The target is a bacterial general stress protein with an FMN-binding split barrel domain. The binding site spans several strands and the neighbouring helices and loops, mixing nonpolar side chains with charged ones. The binder is a 63-residue, three-helix miniprotein.

Target sequence: MPANQEDLKHVADLISKVYIAMLTTVDESGELRSRPMAVQQAPFDGTLRFLTKDDSLKVDEIEKERQVNVSVADVDKGIFVSVSGKAKVNHDRAKIHEMWKDEFKVWIPEGPDDPHLGILEVDASSVEFWDTPGDQDKSSMEHEQETKEQSDHGKIEVGKA

Starting binder sequence: RDEFLLKLTEEQIRQAAERAFEAIKQIREENGNDDPDDIESAFAIVLFFAQRALELRRRLRRQ

In silico complex, binder last:
């Protein structure tokens, strides 16, 4: 189903609460490989963006097979997300400066102008989510019983591929 | 009650994370393990723990 404004707002809200995700790529042998990636605390607009070094193996894998998955399992917050989409890397210097934070200097000493620093963009085609109460009283038994909202699972199709 | 996070400033938490990452990076370089993927993921993990500590500290201070 195509996404609507409320679904996109819900997904954006879930993503805004998490700091780390697993990016899964397909390697040359056809095996799936995953690694942690830092989630940017920016509003989700249908594209997930990560700063990355373009001389890394995952970038080579993406150039040969763009289909990836980005997943989150934040047990403490009760947030679980699976994003399917296509990845690419760009070196939009203005955007890199916009995403840059001084704390990244320990990782990238050359700063935001490091020629190998790029943006890994995942253009989401679908998002599946499970939103359960973690450290907050989500279900509030008094006024959510008849809404059948025990089903905290959803899936949306984001944009036109 | 664990008030340890309230006894630290935000700058101290960030600095501890930076020192942890620098130590990890140094050990990997000394062992010949400077794979850009591994270093990038180590940074993501250290940053995650720092962000969670800062978030929890802010929540505790507001209560």
């Amino acid at each position: 189903m195509p996404a609507n404004q409320e679904d996109l707002k819900h997904v954006a809200d879930l993503i805004s609460k998490v700091y780390i995700a697993m990016l899964t790529t397909v390697d040359e042998s056809g095996e799936l490989r995953s690694r942690p990636m830092a989630v940017q605390q920016a509003p989700f607009d249908g594209t997930l963006r990560f700063l990355t070094k373009d001389d890394s193996l995952k970038v080579d894998e993406i150039e040969k097979e763009r289909q990836v998955n980005v997943s989150v399992a934040d047990v403490d917050k009760g947030i679980f997300v699976s994003v399917s989409g296509k990845a690419k890397v760009n070196h939009d210097r203005a955007k890199i400066h916009e995403m840059w934070k001084d704390e990244f200097k320990v990782w990238i000493p050359e700063g935001p102008d490091d020629p190998h620093l790029g943006i890994l963009e995942v253009d989401a085609s679908s998002v599946e989510f499970w939103d359960t109460p973690g450290d907050q009283d989500k279900s509030s038994m008094e006024h959510e019983q008849e809404t059948k909202e025990q089903s905290d699972h959803g899936k949306i199709e984001v944009g036109k591929a | 009650r664990d008030e340890f996070l309230l006894k630290l400033t935000e700058e101290q938490i960030r600095q501890a994370a930076e020192r942890a990452f620098e130590a990890i990076k140094q050990i990997r370089e000394e062992n010949g393990n400077d794979d850009p993927d591994d270093i990038e993921s180590a940074f993501a993990i250290v940053l995650f723990f720092a962000q969670r500590a800062l978030e929890l500290r802010r929540r505790l201070r507001r209560q």

All structures and binding outcomes here are computed predictions, and none is measured in an assay. Each mutant is made from, and compared with, the working design, meaning the best binder so far. Residues belong to the binder unless labelled as the target's.

## Mutant 1

Introducing F to L at position 21 and Q to Y at position 51 is predicted to lower binding. On helix 2, F21 rests against target V106 and W107, whereas leucine reaches only the valine. On helix 3, Y51 keeps glutamine's contact with target Y19 and adds a hydrogen bond to target E103. Losing the aromatic contact may outweigh this, particularly as E40 and F43 also lose contacts. Neither swap is kept.

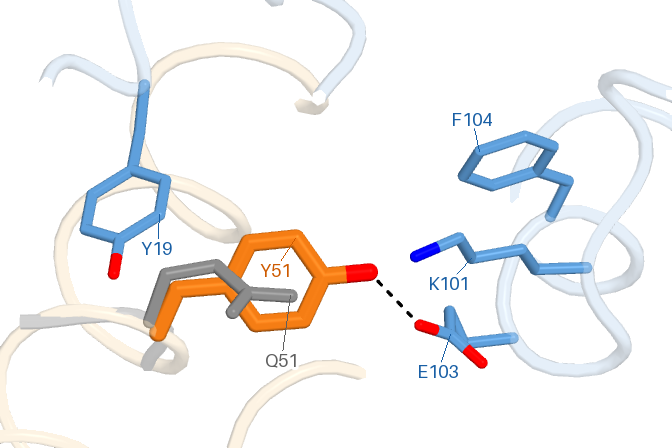
Q to Y at position 51 near target Y19 and E103, with the old side chain gray, the new one orange and target residues blue. Here and below, any dashes link polar atoms that lie close in one sampled model; the text goes by what most predictions agree on, which may be fewer bonds.

## Mutant 2

The variant with I to S at position 45 and L to M at position 47 is a weaker predicted binder. Both lie on helix 3. I45 sits against target P36, which the small, polar serine only grazes. M47 makes firmer contact with target E103 than leucine does, but this apparently cannot repay the lost nonpolar packing. Both swaps are dropped.

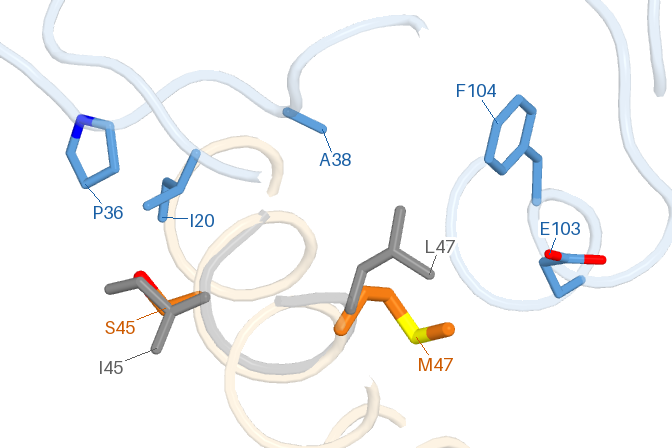
The swaps at positions 45 and 47, with target I20, P36 and E103.

## Mutant 3

Against the working design, F to M at position 43 with A to M at position 44 likely loses heavily on binding. The model cannot place this binder reliably. On helix 3, F43 normally nestles among target F104, V106 and W107, while A44 lies against target M37 and A38. Removing the ring, crowding the alanine's space, or both could be responsible. The pair is discarded.

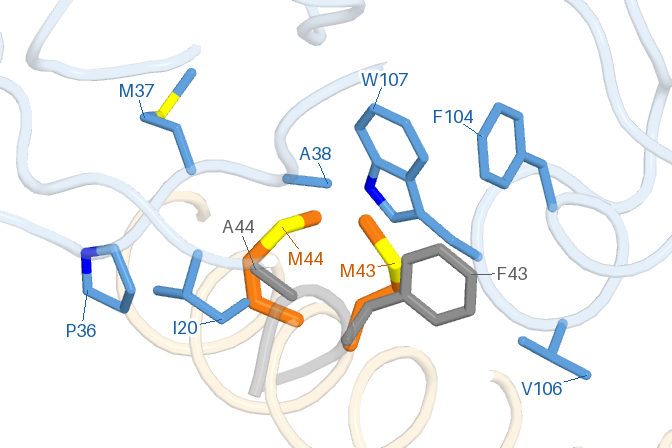
Methionine swaps at positions 43 and 44, with target M37, A38, F104 and W107.

## Mutant 4

Under A to M at position 50 and Q to Y at position 51, predicted affinity goes up. M50 extends from helix 3 to brush target E103, and Y51 again lies against target Y19 while hydrogen bonding to that glutamate. R14 gains a salt bridge to target E103, and L47 settles against target F104. Tyrosine's compatibility with a gain here points toward the F21 swap as the problem in mutant 1. Both swaps enter the working design.

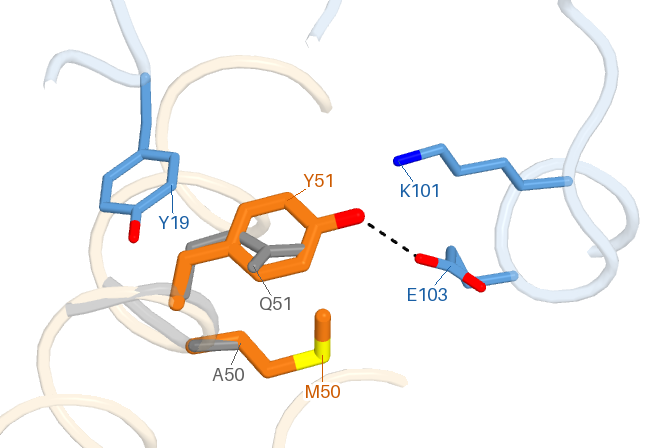
The swaps at positions 50 and 51, with target Y19 and E103.

## Mutant 5

Combining A to K at position 20 with P to T at position 36 likely favors complex formation. Position 20, on helix 2, makes no lasting target contact in either form. At the beginning of helix 3, T36 touches target K53 and D55 as well as proline's partner, target S56. Threonine may suit this polar patch, but D37 and R52 lose some contacts, and neither swap is tested alone. Both are carried forward.

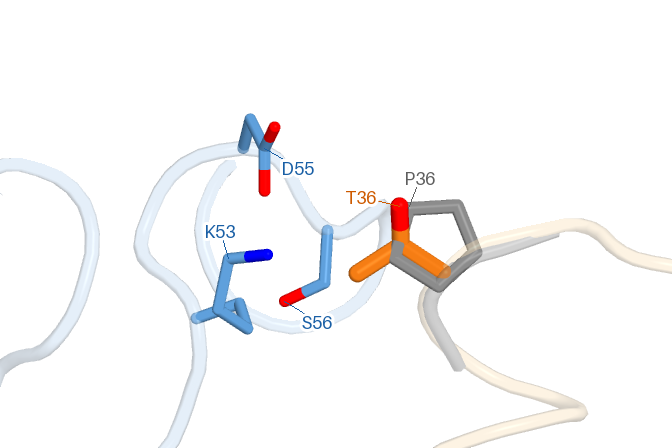
P to T at position 36, with target K53, D55 and S56.

## Mutant 6

Swapping R to Y at position 14, A to I at 44, I to V at 45 and E to L at 55 is expected to lower affinity sharply. The salt bridges from R14 to target E103 and from E55 to target K77 give way to uncharged contacts. I44 meets the same residues as alanine, but V45 nearly loses target P36, and S41 no longer hydrogen bonds to that proline's backbone. The branched isoleucine may push helix 3 off the strand. None is retained.

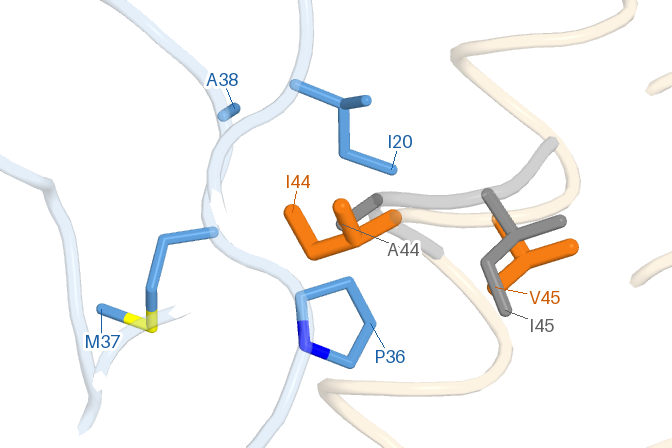
The swaps at positions 44 and 45, with target P36, M37 and A38.

## Mutant 7

Introducing D to Q at position 37, A to L at 44, I to H at 45 and L to Y at 47 is predicted to reduce binding greatly. No dependable complex emerges. D37 ordinarily accepts hydrogen bonds from the backbone of target L57 and K58 and pairs with the lysine's charge. Neutral glutamine cannot make that salt bridge, and larger side chains at 44 and 47 may crowd the interface. The causes cannot be separated, and the working design stands.

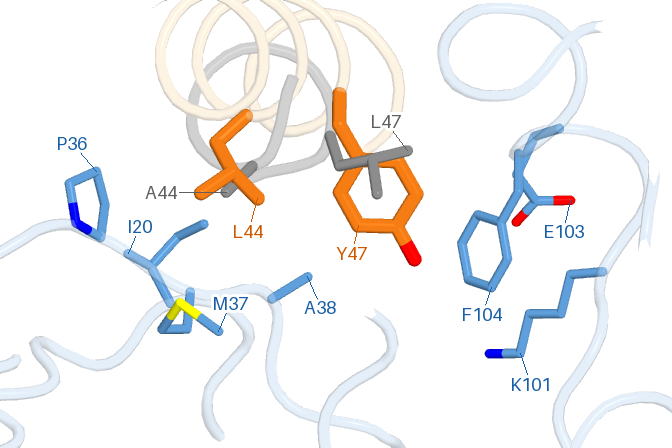
The swaps at positions 44 and 47, with target M37, A38, E103 and F104.

## Mutant 8

The variant with F to A at position 21, I to L at 39, A to G at 44 and F to R at 48 is a far weaker predicted binder. Its placement is uncertain. I39 only skims target W107, but the other swaps remove the ring beside that tryptophan, strip away alanine's methyl group and put a charge where F48 meets target I20. Glycine may also destabilize helix 3. All are rejected.

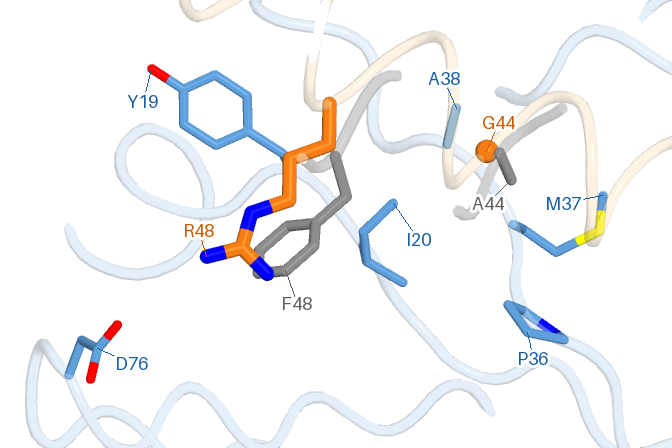
The swaps at positions 44 and 48, with target I20, M37 and A38.

## Mutant 9

Against the working design, E to L at position 22 with R to A at position 57 likely ties on binding. Leucine on helix 2 turns a glancing contact with target V106 into closer packing, while position 57 on helix 3 stays out of contact. Extra nonpolar surface at this edge seems to add little, and neither swap is adopted.

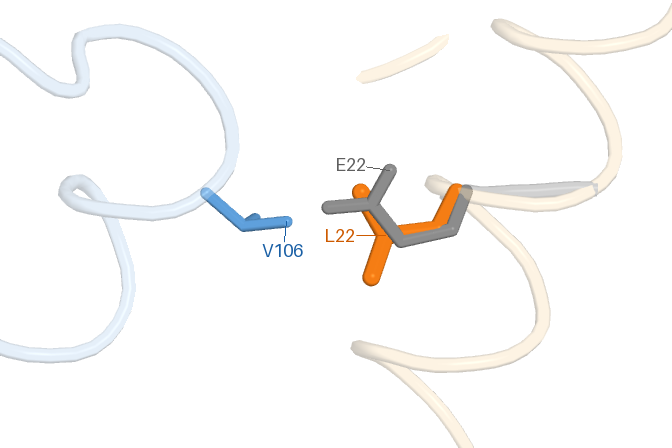
E to L at position 22, with target V106.

## Mutant 10

Under K to S at position 7 and E to A at position 18, predicted affinity holds steady. Position 7, on helix 1, has no persistent target partner. Shortening E18 on helix 2 loosens its contact with target V106, which therefore appears dispensable. The working design is unchanged.

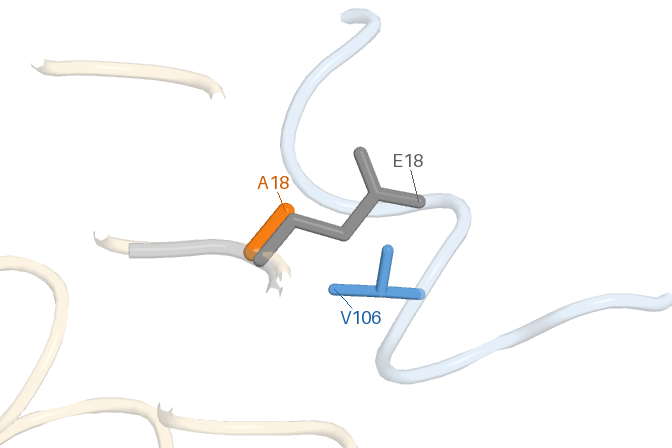
E to A at position 18, with target V106.

## Mutant 11

Pairing R to K at position 14 with K to L at position 25 likely leaves complex formation unaffected. On helix 2, K14 fails to keep arginine's salt bridge to target E103, and L25, like lysine, only brushes target V106. The bridge thus seems to contribute little, although a regained contact between D37 and target K58 could offset its loss. Neither swap is kept.

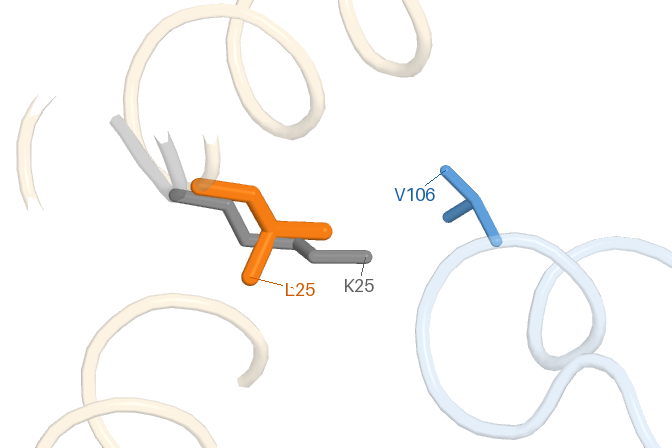
K to L at position 25, with target V106.

## Mutant 12

Swapping D to N at position 34 and T to P at position 36 is expected to leave affinity intact. Position 34 lies in a loop and has no stable target contact. The restored proline touches target D55 and S56 but not target K53, and D37 regains its packing against target K58. This tie cautions against crediting threonine alone for mutant 5. D34 and T36 stay.

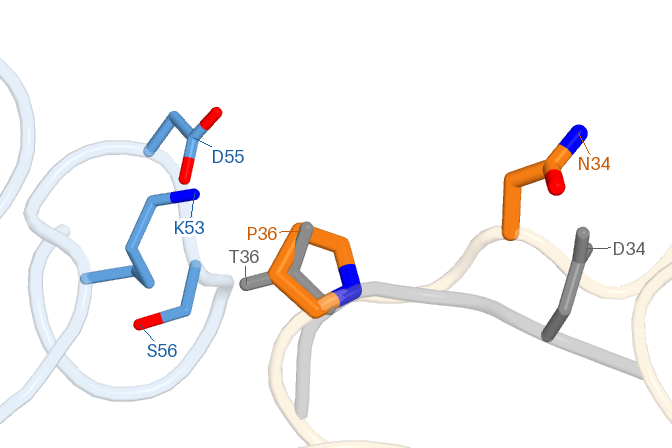
The swaps at positions 34 and 36, with target K53, D55 and S56.

## Mutant 13

Introducing E to N at position 22 and I to E at position 45 is predicted to weaken binding. Position 22 remains marginal to target V106. E45 still reaches target P36, but it sets a carboxylate against a nonpolar ring, plausibly at the cost of shedding water. Contact alone may be insufficient here, and both swaps are dropped.

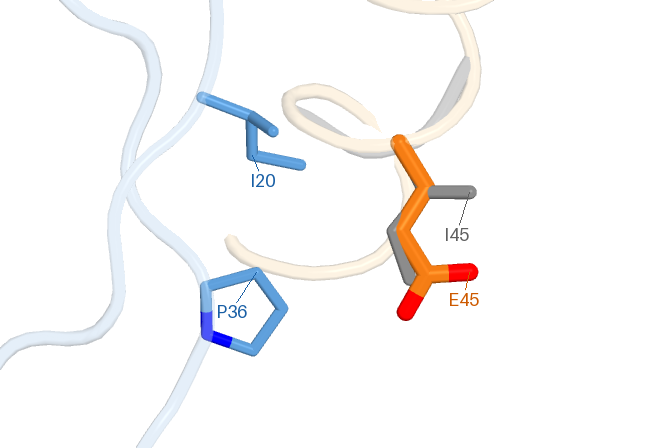
I to E at position 45, with target I20 and P36.

## Mutant 14

The variant with K to A at position 25 and E to K at position 40 is a much weaker predicted binder. The model finds no convincing arrangement. K25 is peripheral, whereas E40 on helix 3 hydrogen bonds to target T52 and the backbone of target K53, lies against target W107 and forms a salt bridge with target K58. Reversing its charge is the probable cause, since lysine cannot accept those bonds and would repel target K58. The pair is discarded.

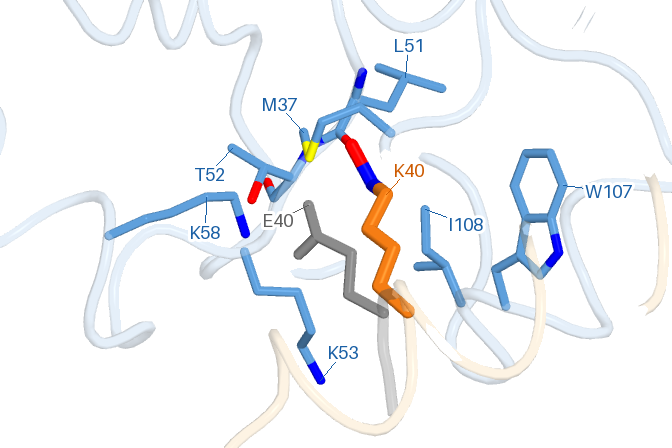
E to K at position 40, with target T52, K53, K58 and W107.

## Mutant 15

Against the working design, E to D at position 18, R to M at 28, D to S at 35 and R to A at 62 together likely win on binding. D18 withdraws slightly from target V106. The other positions, on helix 2, the following loop and helix 3 respectively, make no sustained target contact before or after. The contacts do not explain the gain. All these swaps join the working design.

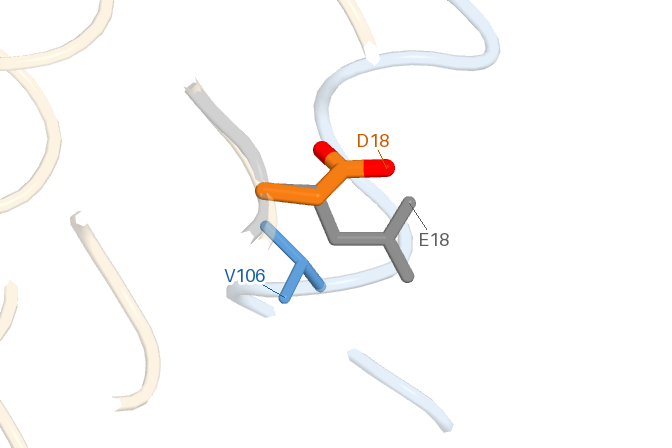
E to D at position 18, with target V106.

## Mutant 16

Under S to Y at position 41 and I to F at position 45, predicted affinity goes down. On helix 3, tyrosine trades serine's hydrogen bond to the backbone of target P36 for one to target R35, and also reaches target K58. F45 leaves the proline and only grazes target I20, while Y51 loses packing against target E103. The rings may be too bulky for a close fit along this strand. Neither is retained.

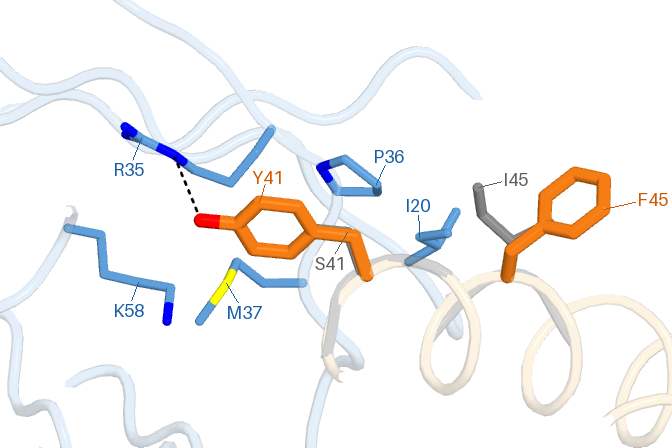
The swaps at positions 41 and 45, with target I20, R35, P36 and K58.

## Mutant 17

Combining S to I at position 41, F to A at 43, L to T at 47 and F to L at 48 likely disfavors complex formation strongly. I41 touches target R35 and P36 but cannot make serine's hydrogen bond. A43 keeps only target W107, T47 loses target E103 and F104, and L48 loses target Y19. M50 and Y51 also stop packing against target E103. The broad loss of packing probably explains the result, and all are rejected.

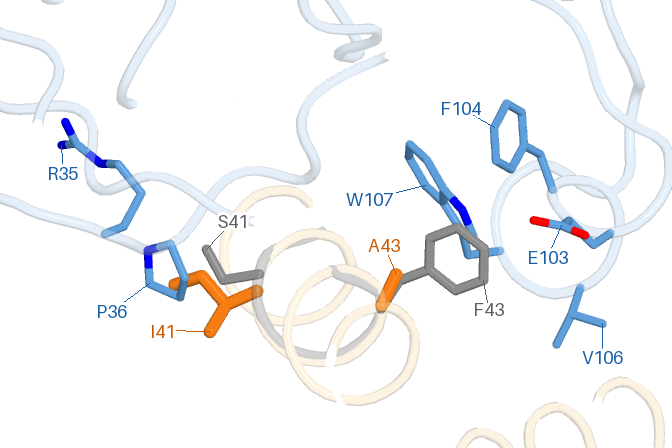
The swaps at positions 41 and 43, with target P36, F104, V106 and W107.

## Mutant 18

Swapping F to A at position 48 and R to Y at position 52 is expected to leave affinity about the same. Alanine still touches target Y19 and I20. One turn along helix 3, Y52 gives up a salt bridge to target D76 but lies against target Y19 and hydrogen bonds to target D74. Either F48's ring is dispensable or the new tyrosine compensates for it. The working design stands.

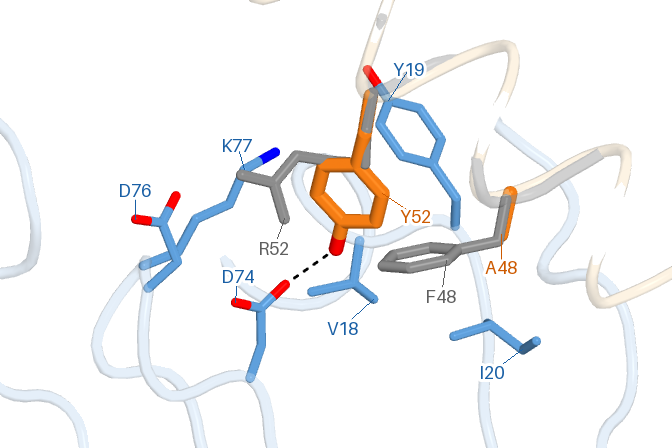
The swaps at positions 48 and 52, with target Y19, I20, D74 and D76.

## Mutant 19

Introducing D to K at position 37, F to Y at 48, Y to F at 51 and E to N at 55 is predicted to lower binding substantially. K37 loses all of aspartate's contacts, and neighbouring T36 also detaches, suggesting repulsion from target K58. Y48 preserves phenylalanine's contacts, but F51 lacks the hydroxyl that bonds to target E103, and N55 loses the salt bridge to target K77. The charge reversal is the leading suspect, though it is not isolated. None is kept.

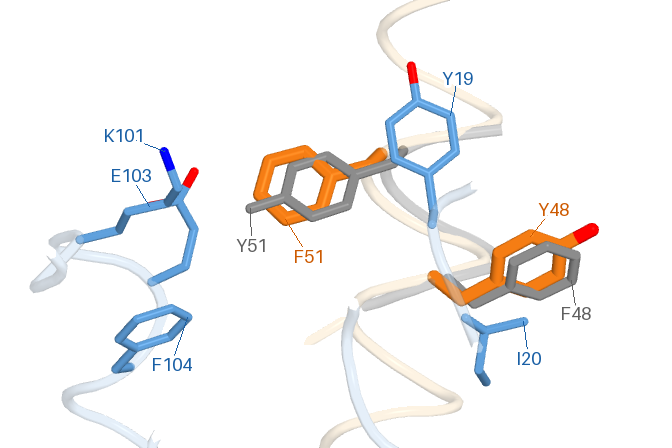
The swaps at positions 48 and 51, with target Y19, I20 and E103.

## The final design

The best design is mutant 15, which also carries the swaps of mutants 4 and 5. Its predicted binding is far better than that of the starting binder, and its interface is modelled with confidence.

Final binder sequence: RDEFLLKLTEEQIRQAADRKFEAIKQIMEENGNDSTDDIESAFAIVLFFMYRALELRRRLRAQ

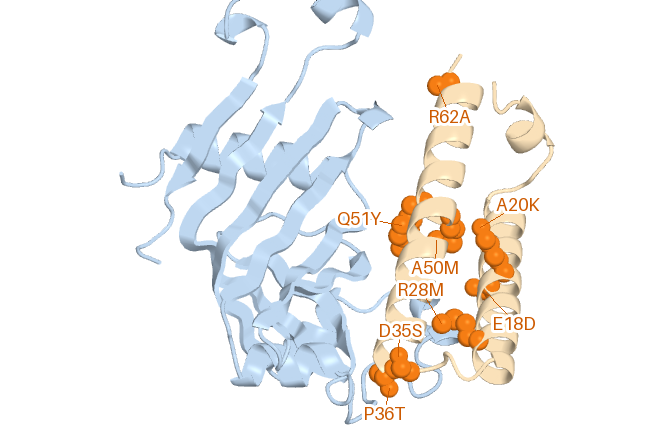
The final complex, with the target pale blue, the binder pale orange and side chains that differ from the start shown as orange spheres.

The predictions favor an interface carried mainly by helix 3, although every mutant combines swaps, so individual preferences remain inferences. Acidic side chains at 37 and 40 complement target K58 and the nearby backbone. Aromatic rings at 21 and 43 cover target V106 and W107, with F43 and L47 also meeting target F104. Along the strand from target P36 to A38, the model prefers a small hydrogen bond donor at 41, alanine at 44 and isoleucine at 45. Tyrosine at 51, accompanied by methionine at 50, links target Y19 and E103.

Positions 14, 18, 22, 25 and 36 appear more forgiving, as do 48 and 52 when changed together. The predictions argue against positive charge at 37 or 40, loss of the rings at 21 or 43, bulk at 41 or 44, and polar, shorter or aromatic replacements at 45.